Researcher: The target is a bacterial four-helix bundle protein of the ClbS/DfsB family, with this sequence: MTLQEIIADIHALNEDLEAYERKYGVLSETFYESYTSGEEPEDDTWMPDWADWAGAYKILFRRREQYPRAIQALRE

The starting binder is a nanobody: EVQLVESGGGLVQPGGSLRLSCAASGFTFDYYAMSWVRQAPGKGLEWVATINQEGDRIDYVDSVKGRFTISRDNAKKSLYLQMNSLRAEDTAVYYCAKATGLDDDDEYRGQGTLVTVSS

Computed backbone of the complex, before any changes:
């Protein structure tokens, strides 16, 4: 991925995470720890949101790991 | 624009099988969890199954567990539902659904494909 693509993804993923944080009333870090430990939604109609929220959080971390490598490549 | 087009529905006898497909366009498919939901005649929407972005987390409603298999092909921007051991209570319009990531109740669904399980 190019540096420009990494930055664009980080911005779009943050927007999605913020929407879920507002809807469910916790920050993504708190949600992710609970979800990955096996917490299930009380209402199964929330399952699509929670699956999407957790997956978006994983992708964001992957992009944030890629970002410092892309910066270093520009300076080499 | 987001487009979801379901196909593969039809008339099938109890115990039979069908495979539903959903073709997606207008968004970055592999950035979103995808779901199947269904609506039986005269009933509300029921969540059926969800698959996350990479396909490494899958969840089913209890009534279909062991009979239905959700899958996705991110290269083809396609979502699938393999339905085995079909029962009369599985009769419904089946919708492919994209998570929105927005702060409202909007959910993007296609127009649906009808599955009828009848003798």

How does it sit?

Modeller: Every structure and outcome here comes from prediction and interface scoring, without experimental confirmation. Numbering runs sequentially along each chain, not by an antibody scheme.

In CDR1, Tyr31 hydrogen-bonds to target Asp9 and Arg63, while Ala33 rests on target Ala51 and Asp52, its backbone bonding to the latter. In CDR2, Glu54 and Asp56 pair with the target's basic patch around Lys58. Framework Trp47 covers target Asp44, Met47 and Pro48. Each mutant is compared with its parent, the best design so far.

Researcher: What happens with Ala99→His and Gly101→His?

Modeller: In CDR3, Ala99 lies against target Asp52, and Gly101 grazes target Ala19, Tyr20 and Asp52. The mutant is inferior by the score and has no reliable pose. Two rings may crowd a space suited to small residues.

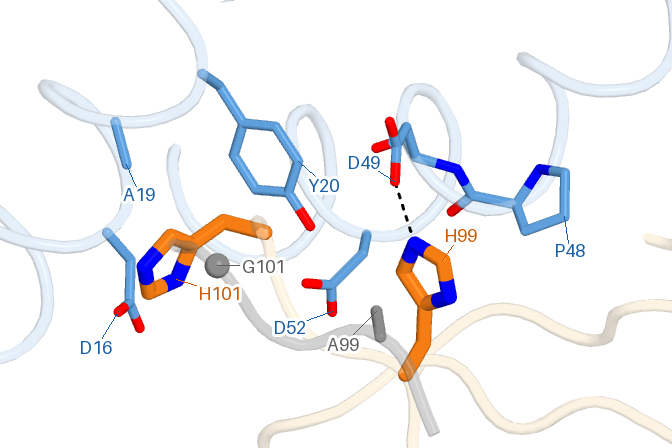
Ala99→His and Gly101→His near target Tyr20 and Asp52, with old side chains gray, new ones orange and target residues blue. Dashes in these pictures mark polar contacts in a single prediction; some don't hold up in repeat predictions, and the text doesn't count them.

Researcher: And Asp56→Tyr?

Modeller: Asp56 forms a salt bridge with target Lys58. By the score, tyrosine is far inferior. The binder's placement becomes uncertain, perhaps because a bulky neutral ring suits this basic patch poorly.

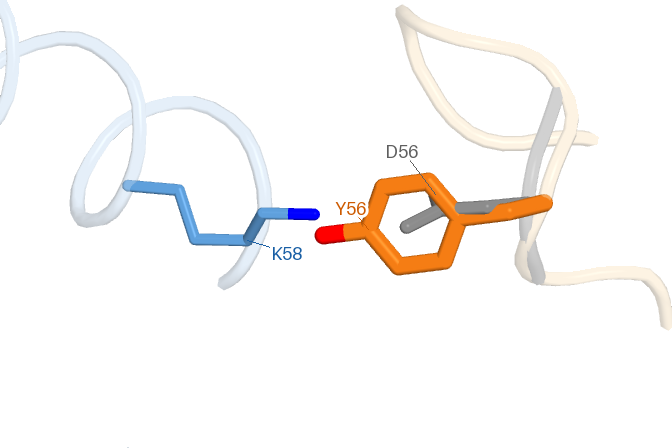
Asp56→Tyr beside target Lys58, overlaid on the parent's pose.

Researcher: What about Asp30→Val with Glu54→Tyr?

Modeller: Asp30 brushes target Ile59, while Glu54 bridges target Lys58 and Arg62. This pair scores as far inferior, with no dependable pose. Losing both salt bridges is a plausible cause, though valine may contribute.

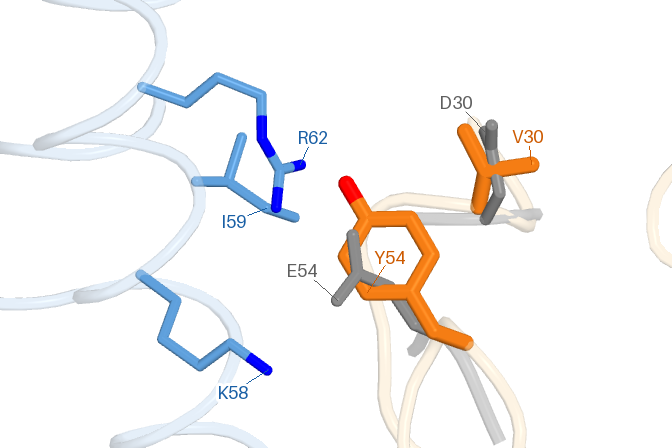
Asp30→Val and Glu54→Tyr on the parent's pose, near target Lys58, Ile59 and Arg62.

Researcher: How does Thr100→Ser fare?

Modeller: Thr100, in CDR3, only just reaches target Tyr20. Serine is superior by the score and is carried forward. It lightly touches target Tyr20, Asp49 and Asp52, so shedding a methyl group may help the loop settle.

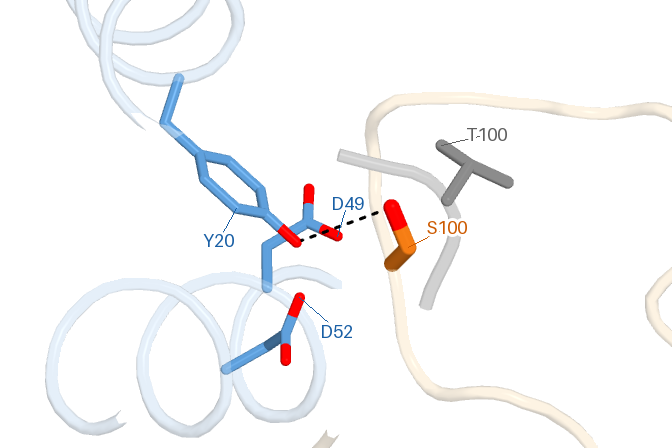
Thr100→Ser with target Tyr20, Asp49 and Asp52.

Researcher: Ala33→Ser together with Gln53→His?

Modeller: Ala33 sits on target Ala51 and Asp52. Gln53 hydrogen-bonds to that aspartate's side chain and backbone and lies against target Gly55. The score marks the mutant far inferior, and its pose is unresolved. Either a hydroxyl or a rigid ring might disturb this close approach to the helix.

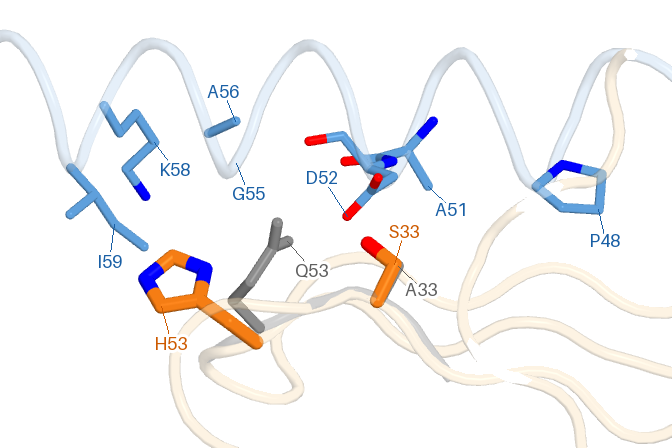
Ala33→Ser and Gln53→His on the parent's pose, near target Ala51, Asp52 and Gly55.

Researcher: And Tyr32→His with Gln53→Ser?

Modeller: Tyr32, in CDR1, skims target Asp16 and Asp52, and Gln53 has those bonds to Asp52. Superior by the score, this mutant becomes the parent. His32 hydrogen-bonds to target Asp52, while Ser53 merely grazes target Gly55. The new bond may offset the losses, which include Trp47's packing on target Met47 and Asp56's bridge to target Lys58. That bridge thus appears dispensable here.

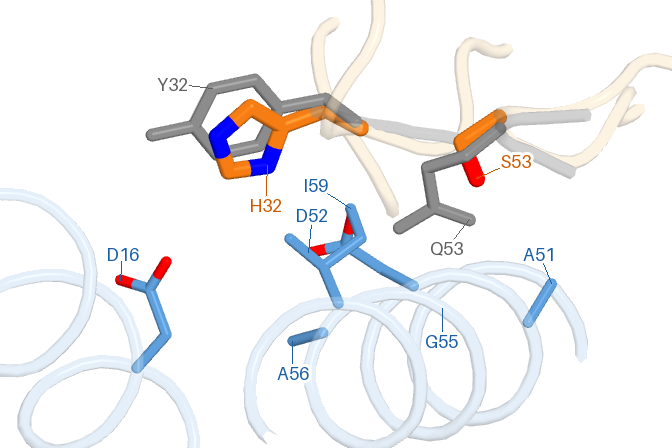
Tyr32→His and Gln53→Ser with target Asp16, Asp52 and Gly55.

Researcher: What does Ser100→Asp do?

Modeller: In this parent, Ser100 rests against target Pro48. Aspartate comes out far inferior by the score, leaving no trustworthy pose. Its charge may be repelled by nearby target Asp49.

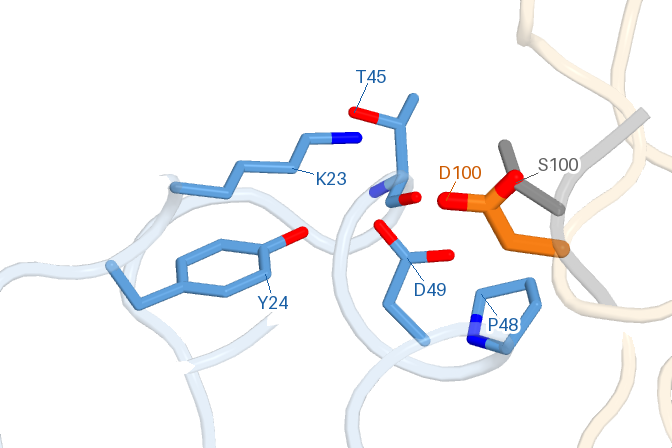
Ser100→Asp on the parent's pose, near target Pro48 and Asp49.

Researcher: How about His32→Arg and Arg57→Lys?

Modeller: His32 bonds to target Asp52, and Arg57, in CDR2, both packs against and hydrogen-bonds to target Tyr35. The result is far inferior by the score, without a settled placement. Arginine could be too long to replace histidine, and lysine lacks arginine's flat end for lying against a ring.

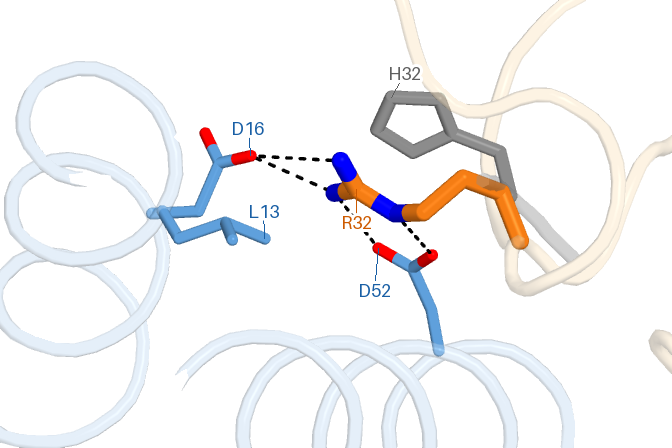
His32→Arg with target Leu13, Asp16 and Asp52.

Researcher: And Tyr31→Arg with Arg57→Lys?

Modeller: Tyr31 bonds to target Asp9 and Arg63 and leans on target Ile59, while Arg57 meets target Tyr35. By the score this is far inferior, and no clear pose emerges. Arg31 might repel target Arg63, but Arg57→Lys, shared with the previous mutant, could account for both results.

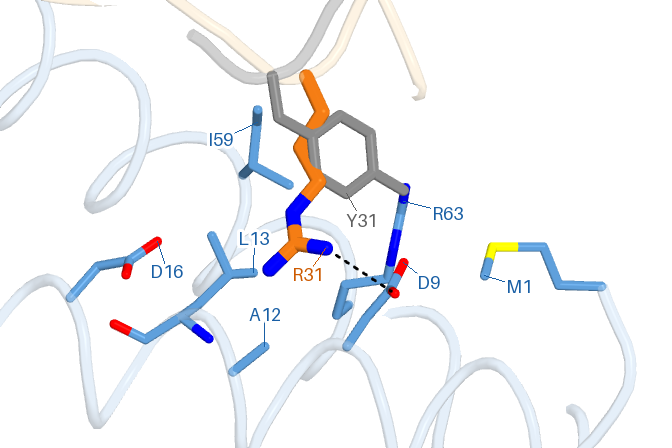
Tyr31→Arg with target Asp9, Ile59 and Arg63.

Researcher: What of Ser35→Gly with Asp59→Asn?

Modeller: The binder's Ser35 grazes target Pro48, and its Asp59 lies against target Met47. The combination is far inferior by the score and cannot be placed reliably. Glycine may loosen the strand, but these modest contacts do not explain so large a drop.

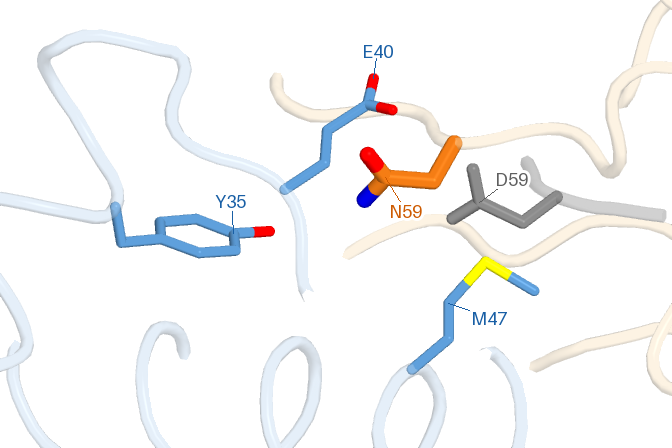
Asp59→Asn with target Tyr35, Glu40 and Met47.

Researcher: What about His32→Tyr alone?

Modeller: His32 supplies a hydrogen bond to target Asp52. Restoring tyrosine is far inferior by the score, and the pose becomes doubtful. This isolates histidine's value alongside Ser53. Tyrosine may be tolerable in the starting design because Gln53 bonds to that aspartate instead.

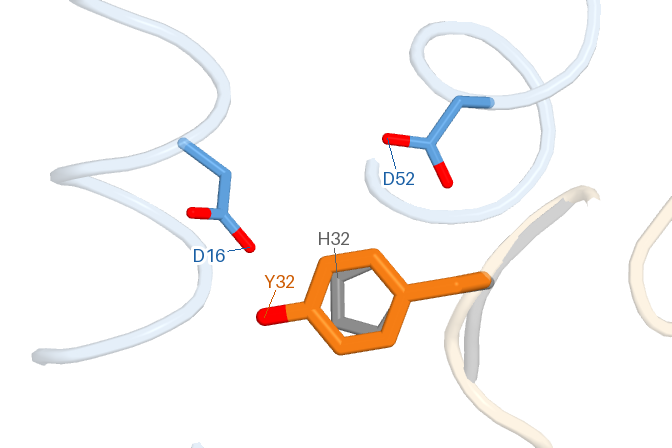
His32→Tyr on the parent's pose, near target Asp16 and Asp52.

Researcher: His32→Asn with Arg57→Tyr?

Modeller: The old residues hydrogen-bond to target Asp52 and Tyr35, respectively. The score rates this mutant far inferior, and its placement is unclear. Asparagine may miss histidine's bonding geometry, or tyrosine may fit poorly where a flexible arginine sits.

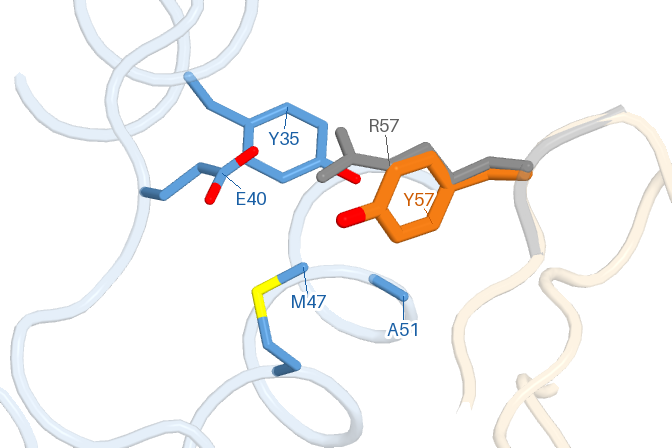
Arg57→Tyr on the parent's pose, near target Tyr35 and Met47.

Researcher: How do Asn52→Val and Leu102→Ile fare?

Modeller: The binder's Asn52, in CDR2, brushes target Ala51, and Leu102, in CDR3, rests on target Thr45. Together the mutations are far inferior by the score, with no credible pose. Both new side chains branch next to the backbone, which might distort their loops.

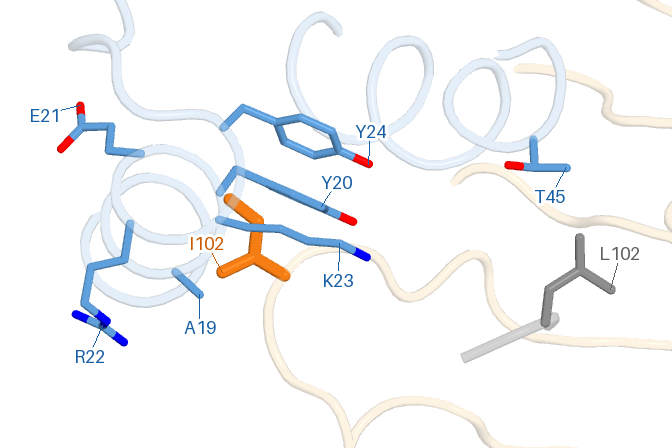
Leu102→Ile on the parent's pose, near target Lys23 and Thr45.

Researcher: And Leu102→Asn with Glu107→Lys?

Modeller: Leu102 contacts target Thr45, whereas Glu107, also in CDR3, has no consistent target partner. This mutant is far superior by the score, and both mutations are kept. Asn102 skims target Ala19 and Arg22, and Lys107 makes no lasting contact.

Elsewhere, Ser35 gains packing on target Pro48, and Trp47 on target Asp44 and Met47. Lost are Thr50's packing on target Pro48, Arg57's hydrogen bond to target Tyr35 and Asp103's salt bridge to target Lys23. The binder seems to reseat, perhaps helped by a less acidic CDR3, but neither mutation can be credited alone.

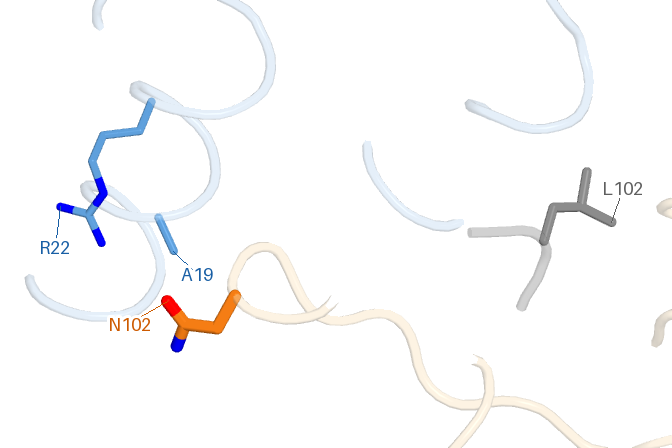
Leu102→Asn near target Ala19 and Arg22, with the old binder laid onto the new pose.

Researcher: What happens with Thr50→Met and Gly101→Trp?

Modeller: Thr50, in CDR2, lightly touches target Met47, Pro48 and Ala51, as Gly101 does target Ala19, Tyr20 and Lys23. The mutant proves far inferior by the score and lacks a reliable pose. Light contact may not mean there is room for larger side chains.

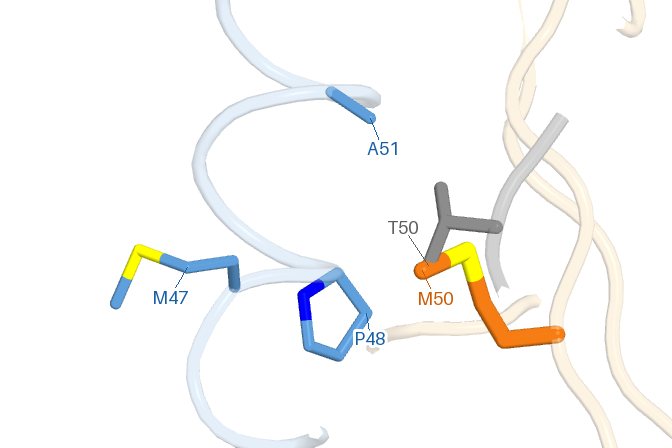
Thr50→Met with target Met47, Pro48 and Ala51.

Researcher: And Thr50→Phe with Arg57→Val?

Modeller: Thr50 borders that same patch, and Arg57 still lies against target Tyr35. By the score, the pair is far inferior, its placement uncertain. Phenylalanine may crowd the helix, while valine may be too short to reach the tyrosine.

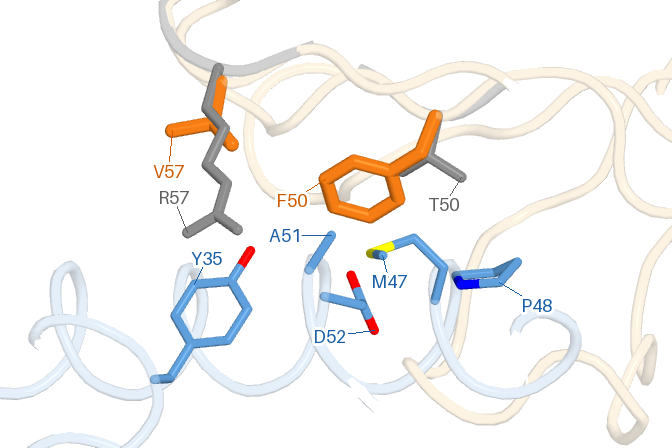
Thr50→Phe and Arg57→Val on the parent's pose, near target Tyr35, Met47 and Pro48.

Researcher: Which design is best overall?

Modeller: The one carrying Tyr32→His, Gln53→Ser, Thr100→Ser, Leu102→Asn and Glu107→Lys. It is far superior to the start by the score, with a confidently predicted interface: EVQLVESGGGLVQPGGSLRLSCAASGFTFDYHAMSWVRQAPGKGLEWVATINSEGDRIDYVDSVKGRFTISRDNAKKSLYLQMNSLRAEDTAVYYCAKASGNDDDDKYRGQGTLVTVSS

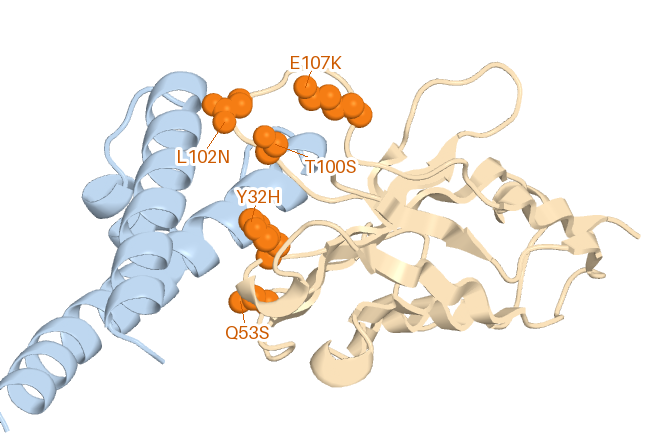
The final complex, with the target pale blue, the binder pale orange and side chains that differ from the start as orange spheres.

Researcher: What does this target want from a binder?

Modeller: The predictions favor close, polar contact around target Asp52: a hydrogen bond from His32, another from the backbone of a small Ala33, and packing from Ala99. They favor Tyr31's ring and hydroxyl at target Asp9, Ile59 and Arg63, and an acidic Glu54 between target Lys58 and Arg62. The target's Met47 and Pro48 patch takes aromatic Trp47, supported by compact Ser35 and Asp59, while a long Arg57 reaches target Tyr35.

Single mutations support serine over threonine or aspartate at binder position 100, and argue against tyrosine at 56, or at 32 alongside Ser53. The predictions also disfavor added bulk at binder positions 33, 50, 99 and 101, though that advice rests on paired mutations and is less certain.